User: What does a nanobody have to solve at this site on a Bacillales protein of the nuclear transport factor 2 family?

Reply: It must cover a largely greasy surface of strands and helices, fitting its loops against aliphatic and aromatic side chains without stranding polar groups. No experiments are involved: all structures and binding effects are computed.

User: The target sequence is: MENITDSFHWSIIGKKSIQGKEKFVENLKQMKNSKVTELNIRNIITHGNTGSVNGTIILGNKKSYAFCDVYNFTSASKKSKIKELTSYVIEIS

The starting nanobody, numbered sequentially rather than by an antibody scheme, is: QVQLVESGGALVQPGGSLRLSCAASGFDLFLAYVRWYRQAPGKEREWVAGMGALGLYTSYEDSVKGRFTISRDDARNTVYLQMNSLKPEDTAVYYCNVNLRRNYWGQGTQVTVSS

Predicted complex (target, then binder):
Amino acid sequence: MENITDSFHWSIIGKKSIQGKEKFVENLKQMKNSKVTELNIRNIITHGNTGSVNGTIILGNKKSYAFCDVYNFTSASKKSKIKELTSYVIEIS
Amino acid sequence: QVQLVESGGALVQPGGSLRLSCAASGFDLFLAYVRWYRQAPGKEREWVAGMGALGLYTSYEDSVKGRFTISRDDARNTVYLQMNSLKPEDTAVYYCNVNLRRNYWGQGTQVTVSS
Repeated sequence: MENITDSFHWSIIGKKSIQGKEKFVENLKQMKNSKVTELNIRNIITHGNTGSVNGTIILGNKKSYAFCDVYNFTSASKKSKIKELTSYVIEIS
Repeated sequence: QVQLVESGGALVQPGGSLRLSCAASGFDLFLAYVRWYRQAPGKEREWVAGMGALGLYTSYEDSVKGRFTISRDDARNTVYLQMNSLKPEDTAVYYCNVNLRRNYWGQGTQVTVSS
């Protein structure tokens, strides 16, 4: 978790938000109980202090989701940390 | 243009340790999702470990949890698989994988665990 700031904020639009590195780590542990059977990445885009990844994910219960994650970094350098993640997740089947 | 090259496979004794490397070119690992798979003789290729963007999310197959660790070095555009407490059933060709519109695979590196 060296890649995120102490004040890291994760917004899952329309669902929940998580403030701080410790709560983020706690939430990731809970998500490990969901089995991902397929992950397809369409685009990886970076410009300045911003990055985005979109694609689709299929879970073990065969539900599929489209997602778009938008990252904001402390700087444009590769040594920068993520200070914010905004996730858009839409069930598609 | 996307290329993945695995290295570090070797013959080791049970209980030993080994670190595999996956050097990536043609894309930046920074936000990519990278996975390790393995294939034992006569068996289907199976998922071993995965790492999401910037290393924020890691996951492992149950049989390797606590023994294997995936990590990354963004400056070298390289992903690693540290394998500890190796068992004969870990014997396989290990492949790294990136899905970016399609699946890309390396050529694999052989790990053999034998006394």

Does Leu31→Ala with Leu56→Tyr in the nanobody favour binding or disfavour it?

Reply: It is predicted to disfavour it. In the parent sequence, Leu31 of CDR1 lies against target Ile44, Gly51, Val53, Tyr71 and Phe73, while Leu56 of CDR2 meets target Phe24. The mutant has no reliable pose, so neither substitution can be singled out.

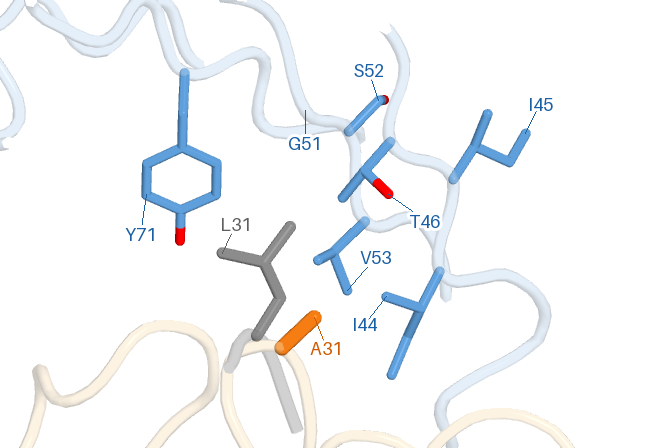
Leu31→Ala overlaid on the parent pose near target Ile44, Val53 and Tyr71, with the old side chain gray, the new orange and target residues blue. Here and below, any dashes link polar atoms that lie close in one sampled model; the description keeps to bonds found in a majority of the models.

User: Should I prioritize Leu54→Ser with Leu56→Glu?

Reply: No, predicted binding falls, with no trustworthy pose. Binder Leu54 rests on target Tyr71 and Ile82, and its backbone hydrogen-bonds to Asn3. Making both CDR2 leucines polar probably suits this oily surface poorly.

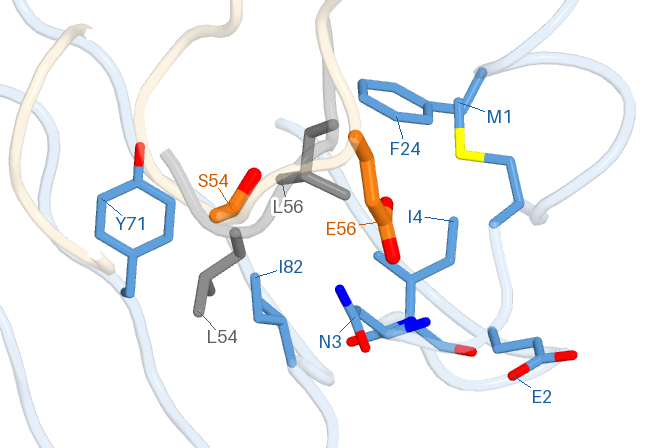
Leu54→Ser and Leu56→Glu overlaid on the parent pose near target Phe24, Tyr71 and Ile82.

User: Does binding get worse or better with Leu31→Val and Arg101→Val?

Reply: Worse, the predictions suggest, and the pose is uncertain. Besides shortening Leu31, this removes the CDR3 arginine that hydrogen-bonds along target Ile41, Arg42 and Asn43. Any relief of its charge repulsion with Arg42 is apparently not enough.

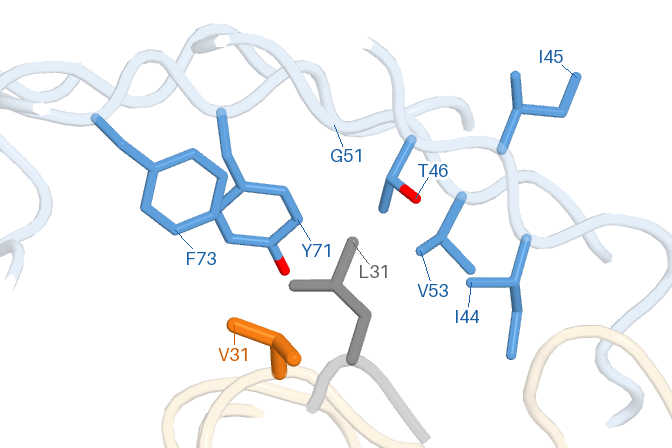
Leu31→Val near target Ile44, Val53, Tyr71 and Phe73.

User: Does Gly55→Phe with Arg101→Tyr favour binding?

Reply: It disfavours predicted binding and leaves no dependable pose. Binder Gly55 only grazes target Asn3. A ring there may strain the loop, or the arginine's hydrogen bonds may be missed.

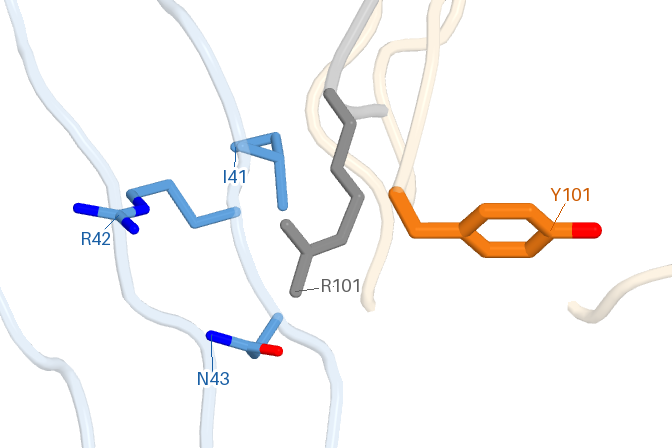
Arg101→Tyr beside target Ile41, Arg42 and Asn43.

User: Is Leu31→Gly with Leu54→Ile worth prioritizing?

Reply: Yes, predicted binding rises sharply, and this becomes the parent sequence. Binder Gly31 only brushes the target, and the pose shifts. Ile54 gives up the Asn3 hydrogen bond and Ile82 contact, keeps Tyr71, and reaches target Ile4, Phe8 and Phe24. Binder Phe30 gains target Tyr71, and Leu56 gains Trp10 and Leu85. Losing bulk in CDR1 may let both loops settle better, though the substitutions share the credit.

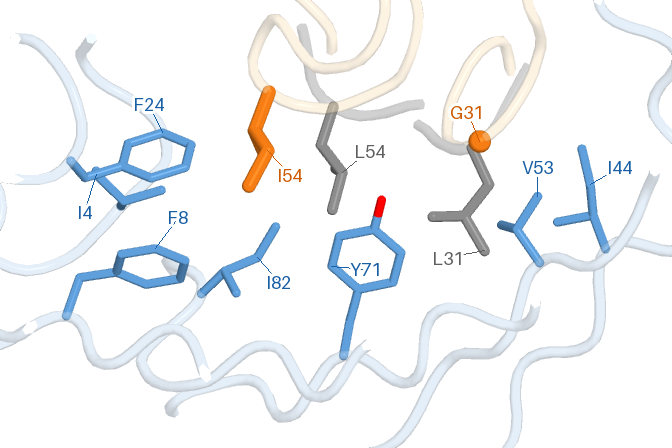
Leu31→Gly and Leu54→Ile, with the old binder overlaid on the new pose, near target Phe24, Ile44 and Tyr71.

User: Is binding worse or better with Leu56→Ser and Tyr57→Trp?

Reply: Much worse in the model, with no credible pose. Binder Leu56 sits among target Trp10, Phe24 and Leu85; binder Tyr57 lies on target Leu39, Ile57 and Phe67 and hydrogen-bonds to Asp69. Serine offers little nonpolar surface, and tryptophan lacks the hydroxyl.

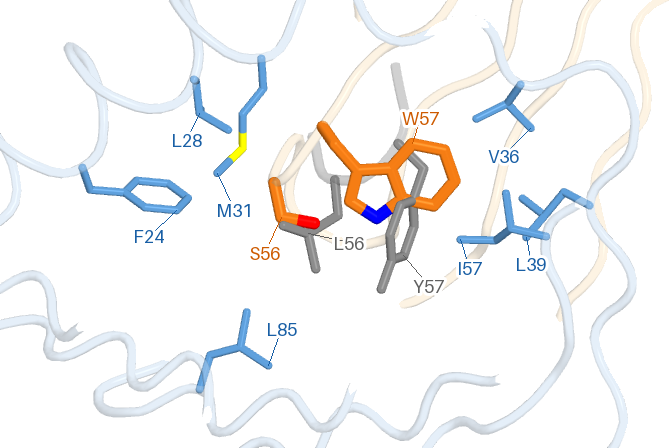
Leu56→Ser and Tyr57→Trp near target Phe24, Leu39, Ile57 and Leu85.

User: Do Phe30→Tyr and Leu100→Ile favour binding or disfavour it?

Reply: They strongly disfavour it, by prediction. Binder Phe30 touches target Thr46, Tyr71 and Phe73; tyrosine retains only Phe73, perhaps because its hydroxyl is hard to bury. Leu100 covers target Ile41 and Ile44, whereas isoleucine just skims Ile44. Binder Leu56 also loses target Leu85, and a new hydrogen bond from binder Asp74 to target Asn3 does not compensate.

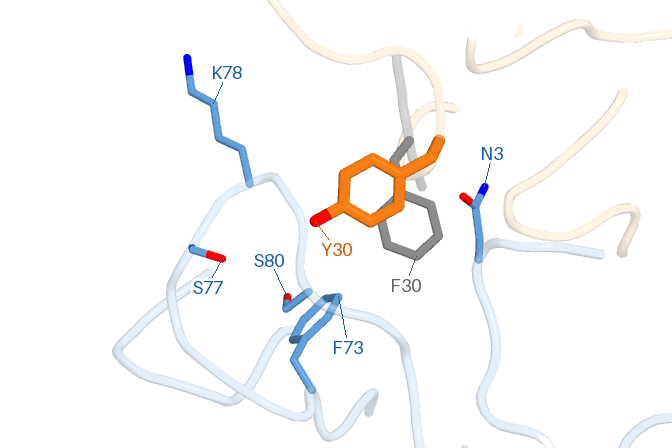
Phe30→Tyr, with the old binder overlaid on the new pose, near target Asn3, Phe73 and Lys78.

User: Should I prioritize Phe30→Met with Ile54→Phe?

Reply: There is no particular reason; predicted binding is about unchanged, and the parent sequence stays. Binder Met30 makes no lasting contact, but in a shifted pose Phe54 takes over target Thr46, Tyr71 and Phe73 and also reaches Gly51, Val53 and Ile82. One ring seems to replace the other. CDR2 gains backbone hydrogen bonds to target Asn3 but loses target Trp10, Leu39 and Ile57.

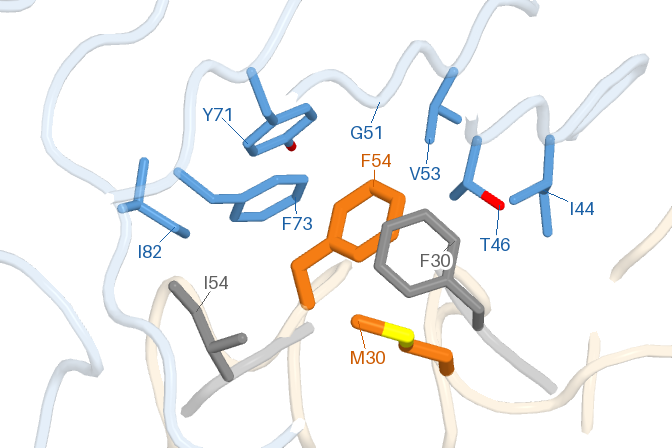
Phe30→Met and Ile54→Phe, with the old binder overlaid on the new pose, near target Thr46, Tyr71 and Phe73.

User: Do Tyr33→Met and Tyr57→Gly make binding worse or better?

Reply: Far worse, as computed, and no pose is convincing. Binder Tyr33 rests on target Leu39 and Ile41, so both tyrosines around Leu39 disappear together, along with the hydroxyl that binds Asp69.

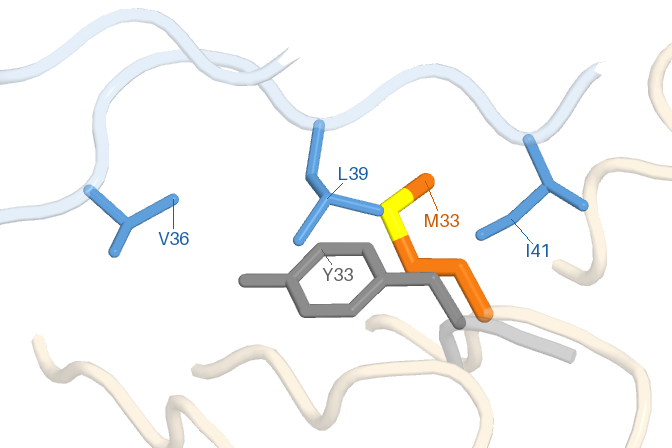
Tyr33→Met overlaid on the parent pose near target Val36, Leu39 and Ile41.

User: Does Gly31→Leu with Ile54→Thr favour binding?

Reply: It disfavours modelled binding. Binder Leu31 regains target Ile44, Gly51, Val53 and Tyr71, but Phe30 loses Tyr71. Thr54 leaves target Ile4, Phe8, Phe24 and Tyr71 for Phe73, Ile82 and a backbone hydrogen bond to Asn3. Binder Leu56 and Tyr57 lose target Leu85 and Phe67, respectively. Filling one patch appears to cost packing elsewhere.

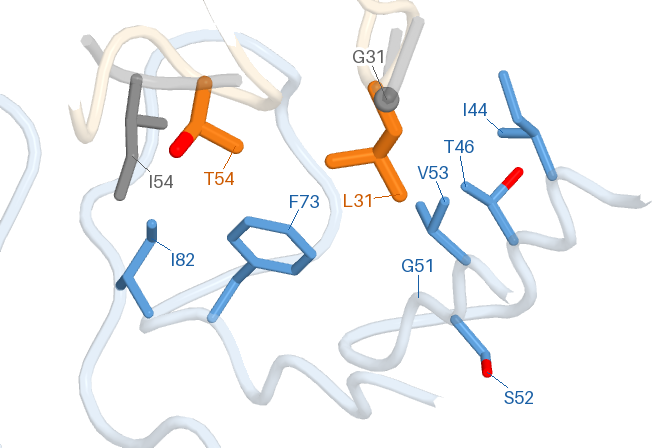
Gly31→Leu and Ile54→Thr, with the old binder overlaid on the new pose, near target Ile44, Val53 and Phe73.

User: Should Tyr33→Ile with Arg101→Glu be a priority?

Reply: No, expected binding drops steeply, without a reliable pose. Glutamate could in principle pair with target Arg42, but binder Arg101 now makes only glancing contact there. Losing the Tyr33 ring over target Leu39 and Ile41 may matter more.

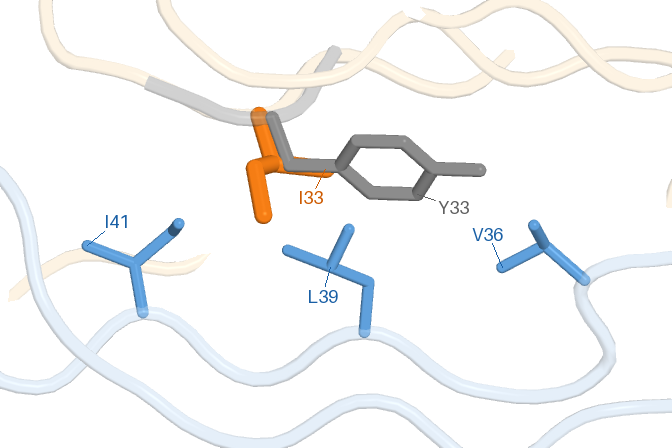
Tyr33→Ile overlaid on the parent pose near target Val36, Leu39 and Ile41.

User: Is binding worse or better with Tyr57→His and Arg101→Ile?

Reply: Much worse, according to the model, and the pose is unresolved. Binder Arg101 has little contact to lose, which points tentatively to Tyr57: histidine is shorter and more polar, and may not span from target Leu39 to Asp69.

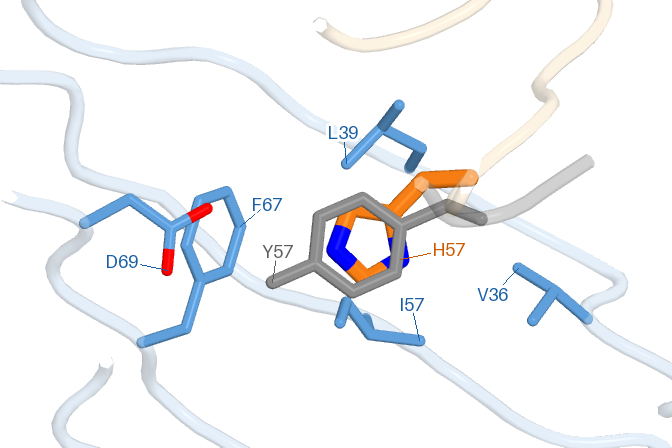
Tyr57→His near target Leu39, Ile57, Phe67 and Asp69.

User: Do Ala53→Phe and Tyr57→Ser favour binding?

Reply: They are predicted to disfavour it heavily, leaving no dependable pose. Binder Ala53 already touches target Tyr71, so phenylalanine may crowd it. Serine keeps a hydroxyl but lacks the ring that carries it toward target Asp69.

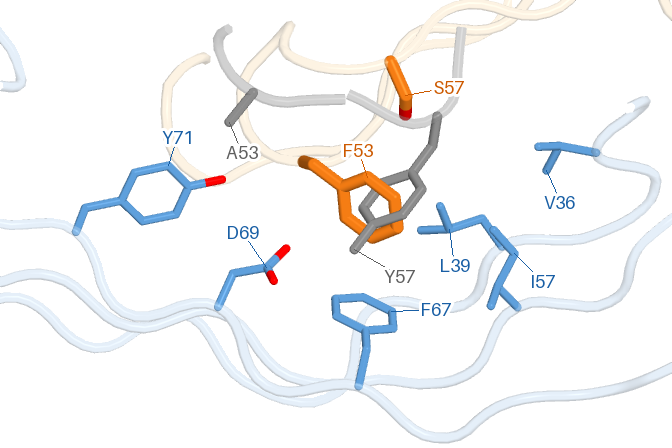
Ala53→Phe and Tyr57→Ser overlaid on the parent pose near target Leu39, Asp69 and Tyr71.

User: Should I prioritize Ala32→Leu with Ile54→Val?

Reply: Yes, predicted binding rises, and both enter the parent sequence. Binder Leu32 presses on target Ile44, which alanine scarcely reaches. Val54 keeps target Ile4, Phe24 and Tyr71 but drops Phe8. Binder Tyr33 and Leu100 lose target Ile41, and Leu56 loses Phe24, so the contacts alone do not explain the gain.

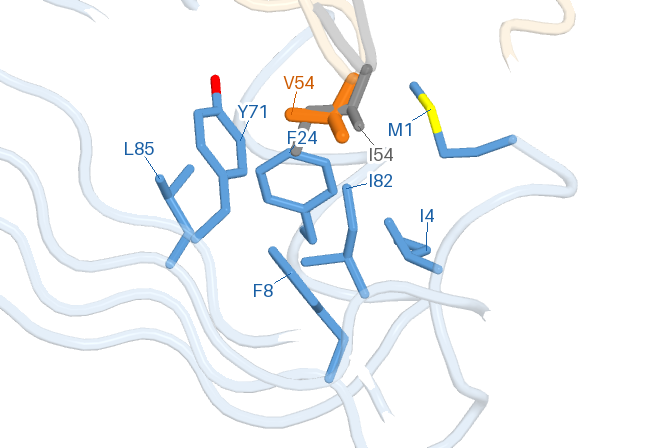
Ile54→Val among target Ile4, Phe8, Phe24 and Tyr71.

User: Does binding get worse or better with Leu32→Val and Ala53→Asn?

Reply: Better, the model predicts, making this the parent sequence. Binder Val32 eases off target Ile44, and Asn53 rests on target Tyr71 as alanine does. The benefit may be indirect: binder Phe30 gains target Gly51, and Leu56 recovers Phe24.

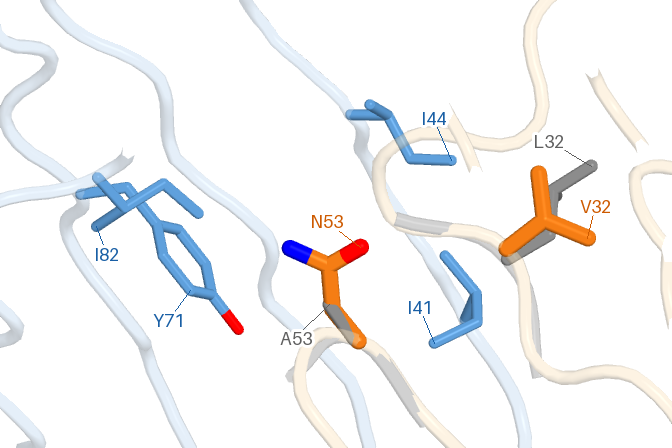
Leu32→Val and Ala53→Asn near target Ile41, Ile44 and Tyr71.

User: Does Val54→Trp with Gly55→Leu favour binding or disfavour it?

Reply: It greatly disfavours computed binding, and no firm pose emerges. Tryptophan may be too large for valine's place among target Ile4, Phe24 and Tyr71. Binder Gly55, only lightly touching target Met1 and Leu28, may be needed for backbone flexibility.

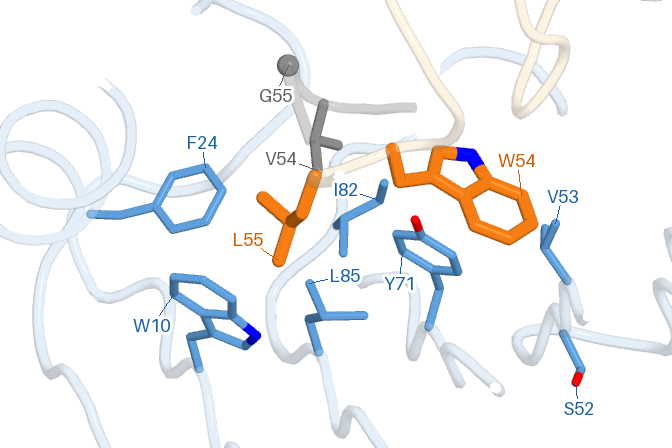
Val54→Trp and Gly55→Leu overlaid on the parent pose near target Trp10, Phe24 and Tyr71.

User: Would you prioritize Val32→Leu with Val54→Ile?

Reply: No, predicted binding falls. Binder Leu32 leans on target Ile44 again, Ile54 meets the same residues as valine, and Asn53 gains a hydrogen bond to target Tyr71. Yet binder Phe30 loses target Gly51, so the extra bulk may slightly unseat that ring.

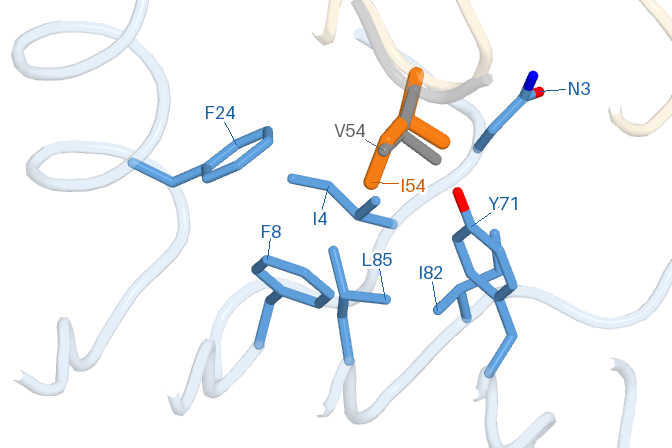
Val54→Ile among target Ile4, Phe24 and Tyr71.

User: Is binding worse or better with Phe30→Leu and Tyr33→Asn?

Reply: Far worse in the predictions, with no trustworthy pose. Binder Phe30 now spreads over target Ile44, Thr46, Gly51, Val53, Tyr71 and Phe73, while Tyr33 covers Leu39. Smaller, nonaromatic replacements probably leave these surfaces poorly covered.

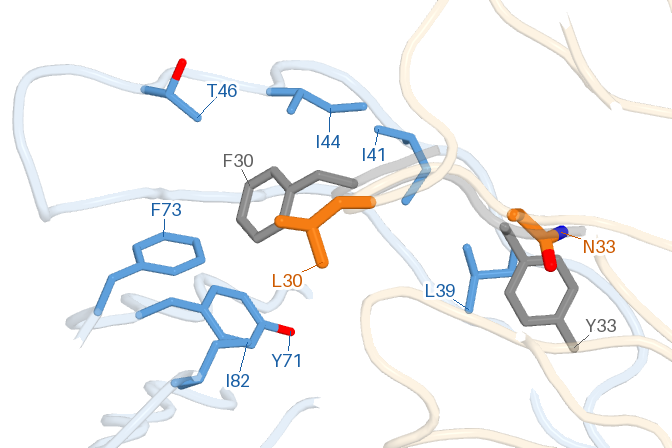
Phe30→Leu and Tyr33→Asn overlaid on the parent pose near target Leu39, Ile44, Tyr71 and Phe73.

User: Do Gly31→Phe and Leu56→Phe favour binding?

Reply: They strongly disfavour predicted binding. Where glycine makes only faint contact, binder Phe31 occupies target Ile44, Thr46, Val53, Tyr71 and Phe73. The pose shifts, and Phe30 leaves Ile44, Thr46 and Gly51 while gaining Ile82, suggesting that the rings compete. Binder Phe56 keeps leucine's partners and adds target Leu28, but added contact does not rescue the fit.

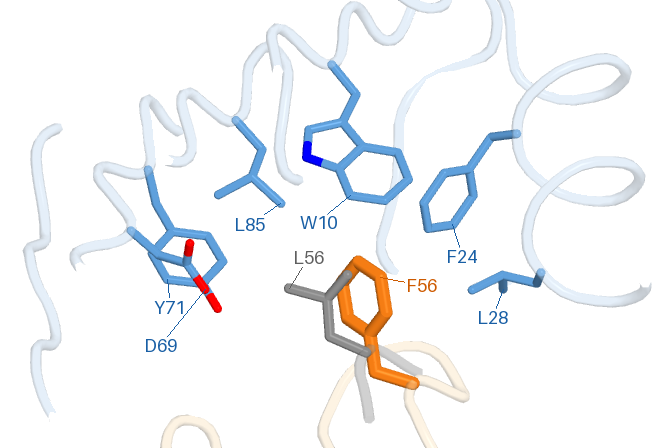
Leu56→Phe among target Trp10, Phe24, Leu28 and Leu85.

User: Which design is best overall?

Reply: The one carrying Leu31→Gly, Ala32→Val, Ala53→Asn and Leu54→Val. It has a confidently modelled interface and is predicted to bind far better than the start.

Its sequence is: QVQLVESGGALVQPGGSLRLSCAASGFDLFGVYVRWYRQAPGKEREWVAGMGNVGLYTSYEDSVKGRFTISRDDARNTVYLQMNSLKPEDTAVYYCNVNLRRNYWGQGTQVTVSS

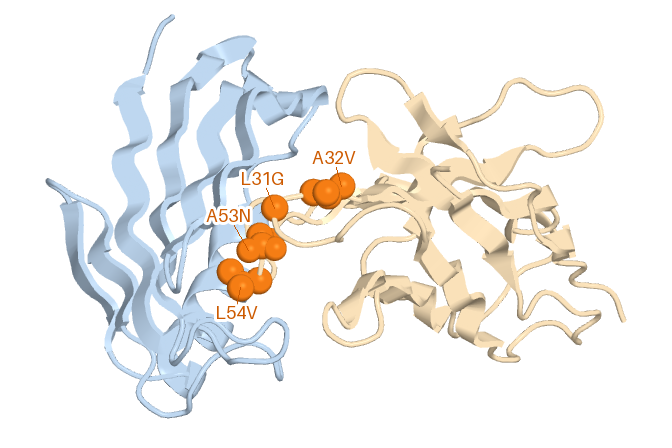
The final complex, with the target pale blue, the binder pale orange and side chains that differ from the start as orange spheres.

User: What does this target want from a binder?

Reply: The predictions favour an aromatic ring on the target patch around Tyr71 and Phe73, supplied by binder Phe30, with Gly31 and a modest Val32 leaving it room. In CDR2 they favour a compact hydrophobe at 54 against target Ile4, Phe24 and Tyr71, and leucine at 56 against Trp10, Phe24 and Leu85. Binder Tyr33 and Tyr57 cover target Leu39, with Tyr57 also hydrogen-bonding to Asp69. Binder Asn53 rests on target Tyr71, while Arg35 and Ser59 hydrogen-bond to the target backbone at Leu39 and Val36, respectively.

The predictions argue against replacing either tyrosine, putting polar residues at binder positions 54 or 56, or adding bulk at 31 or 55. Because the substitutions come in pairs, each of these preferences is an inference.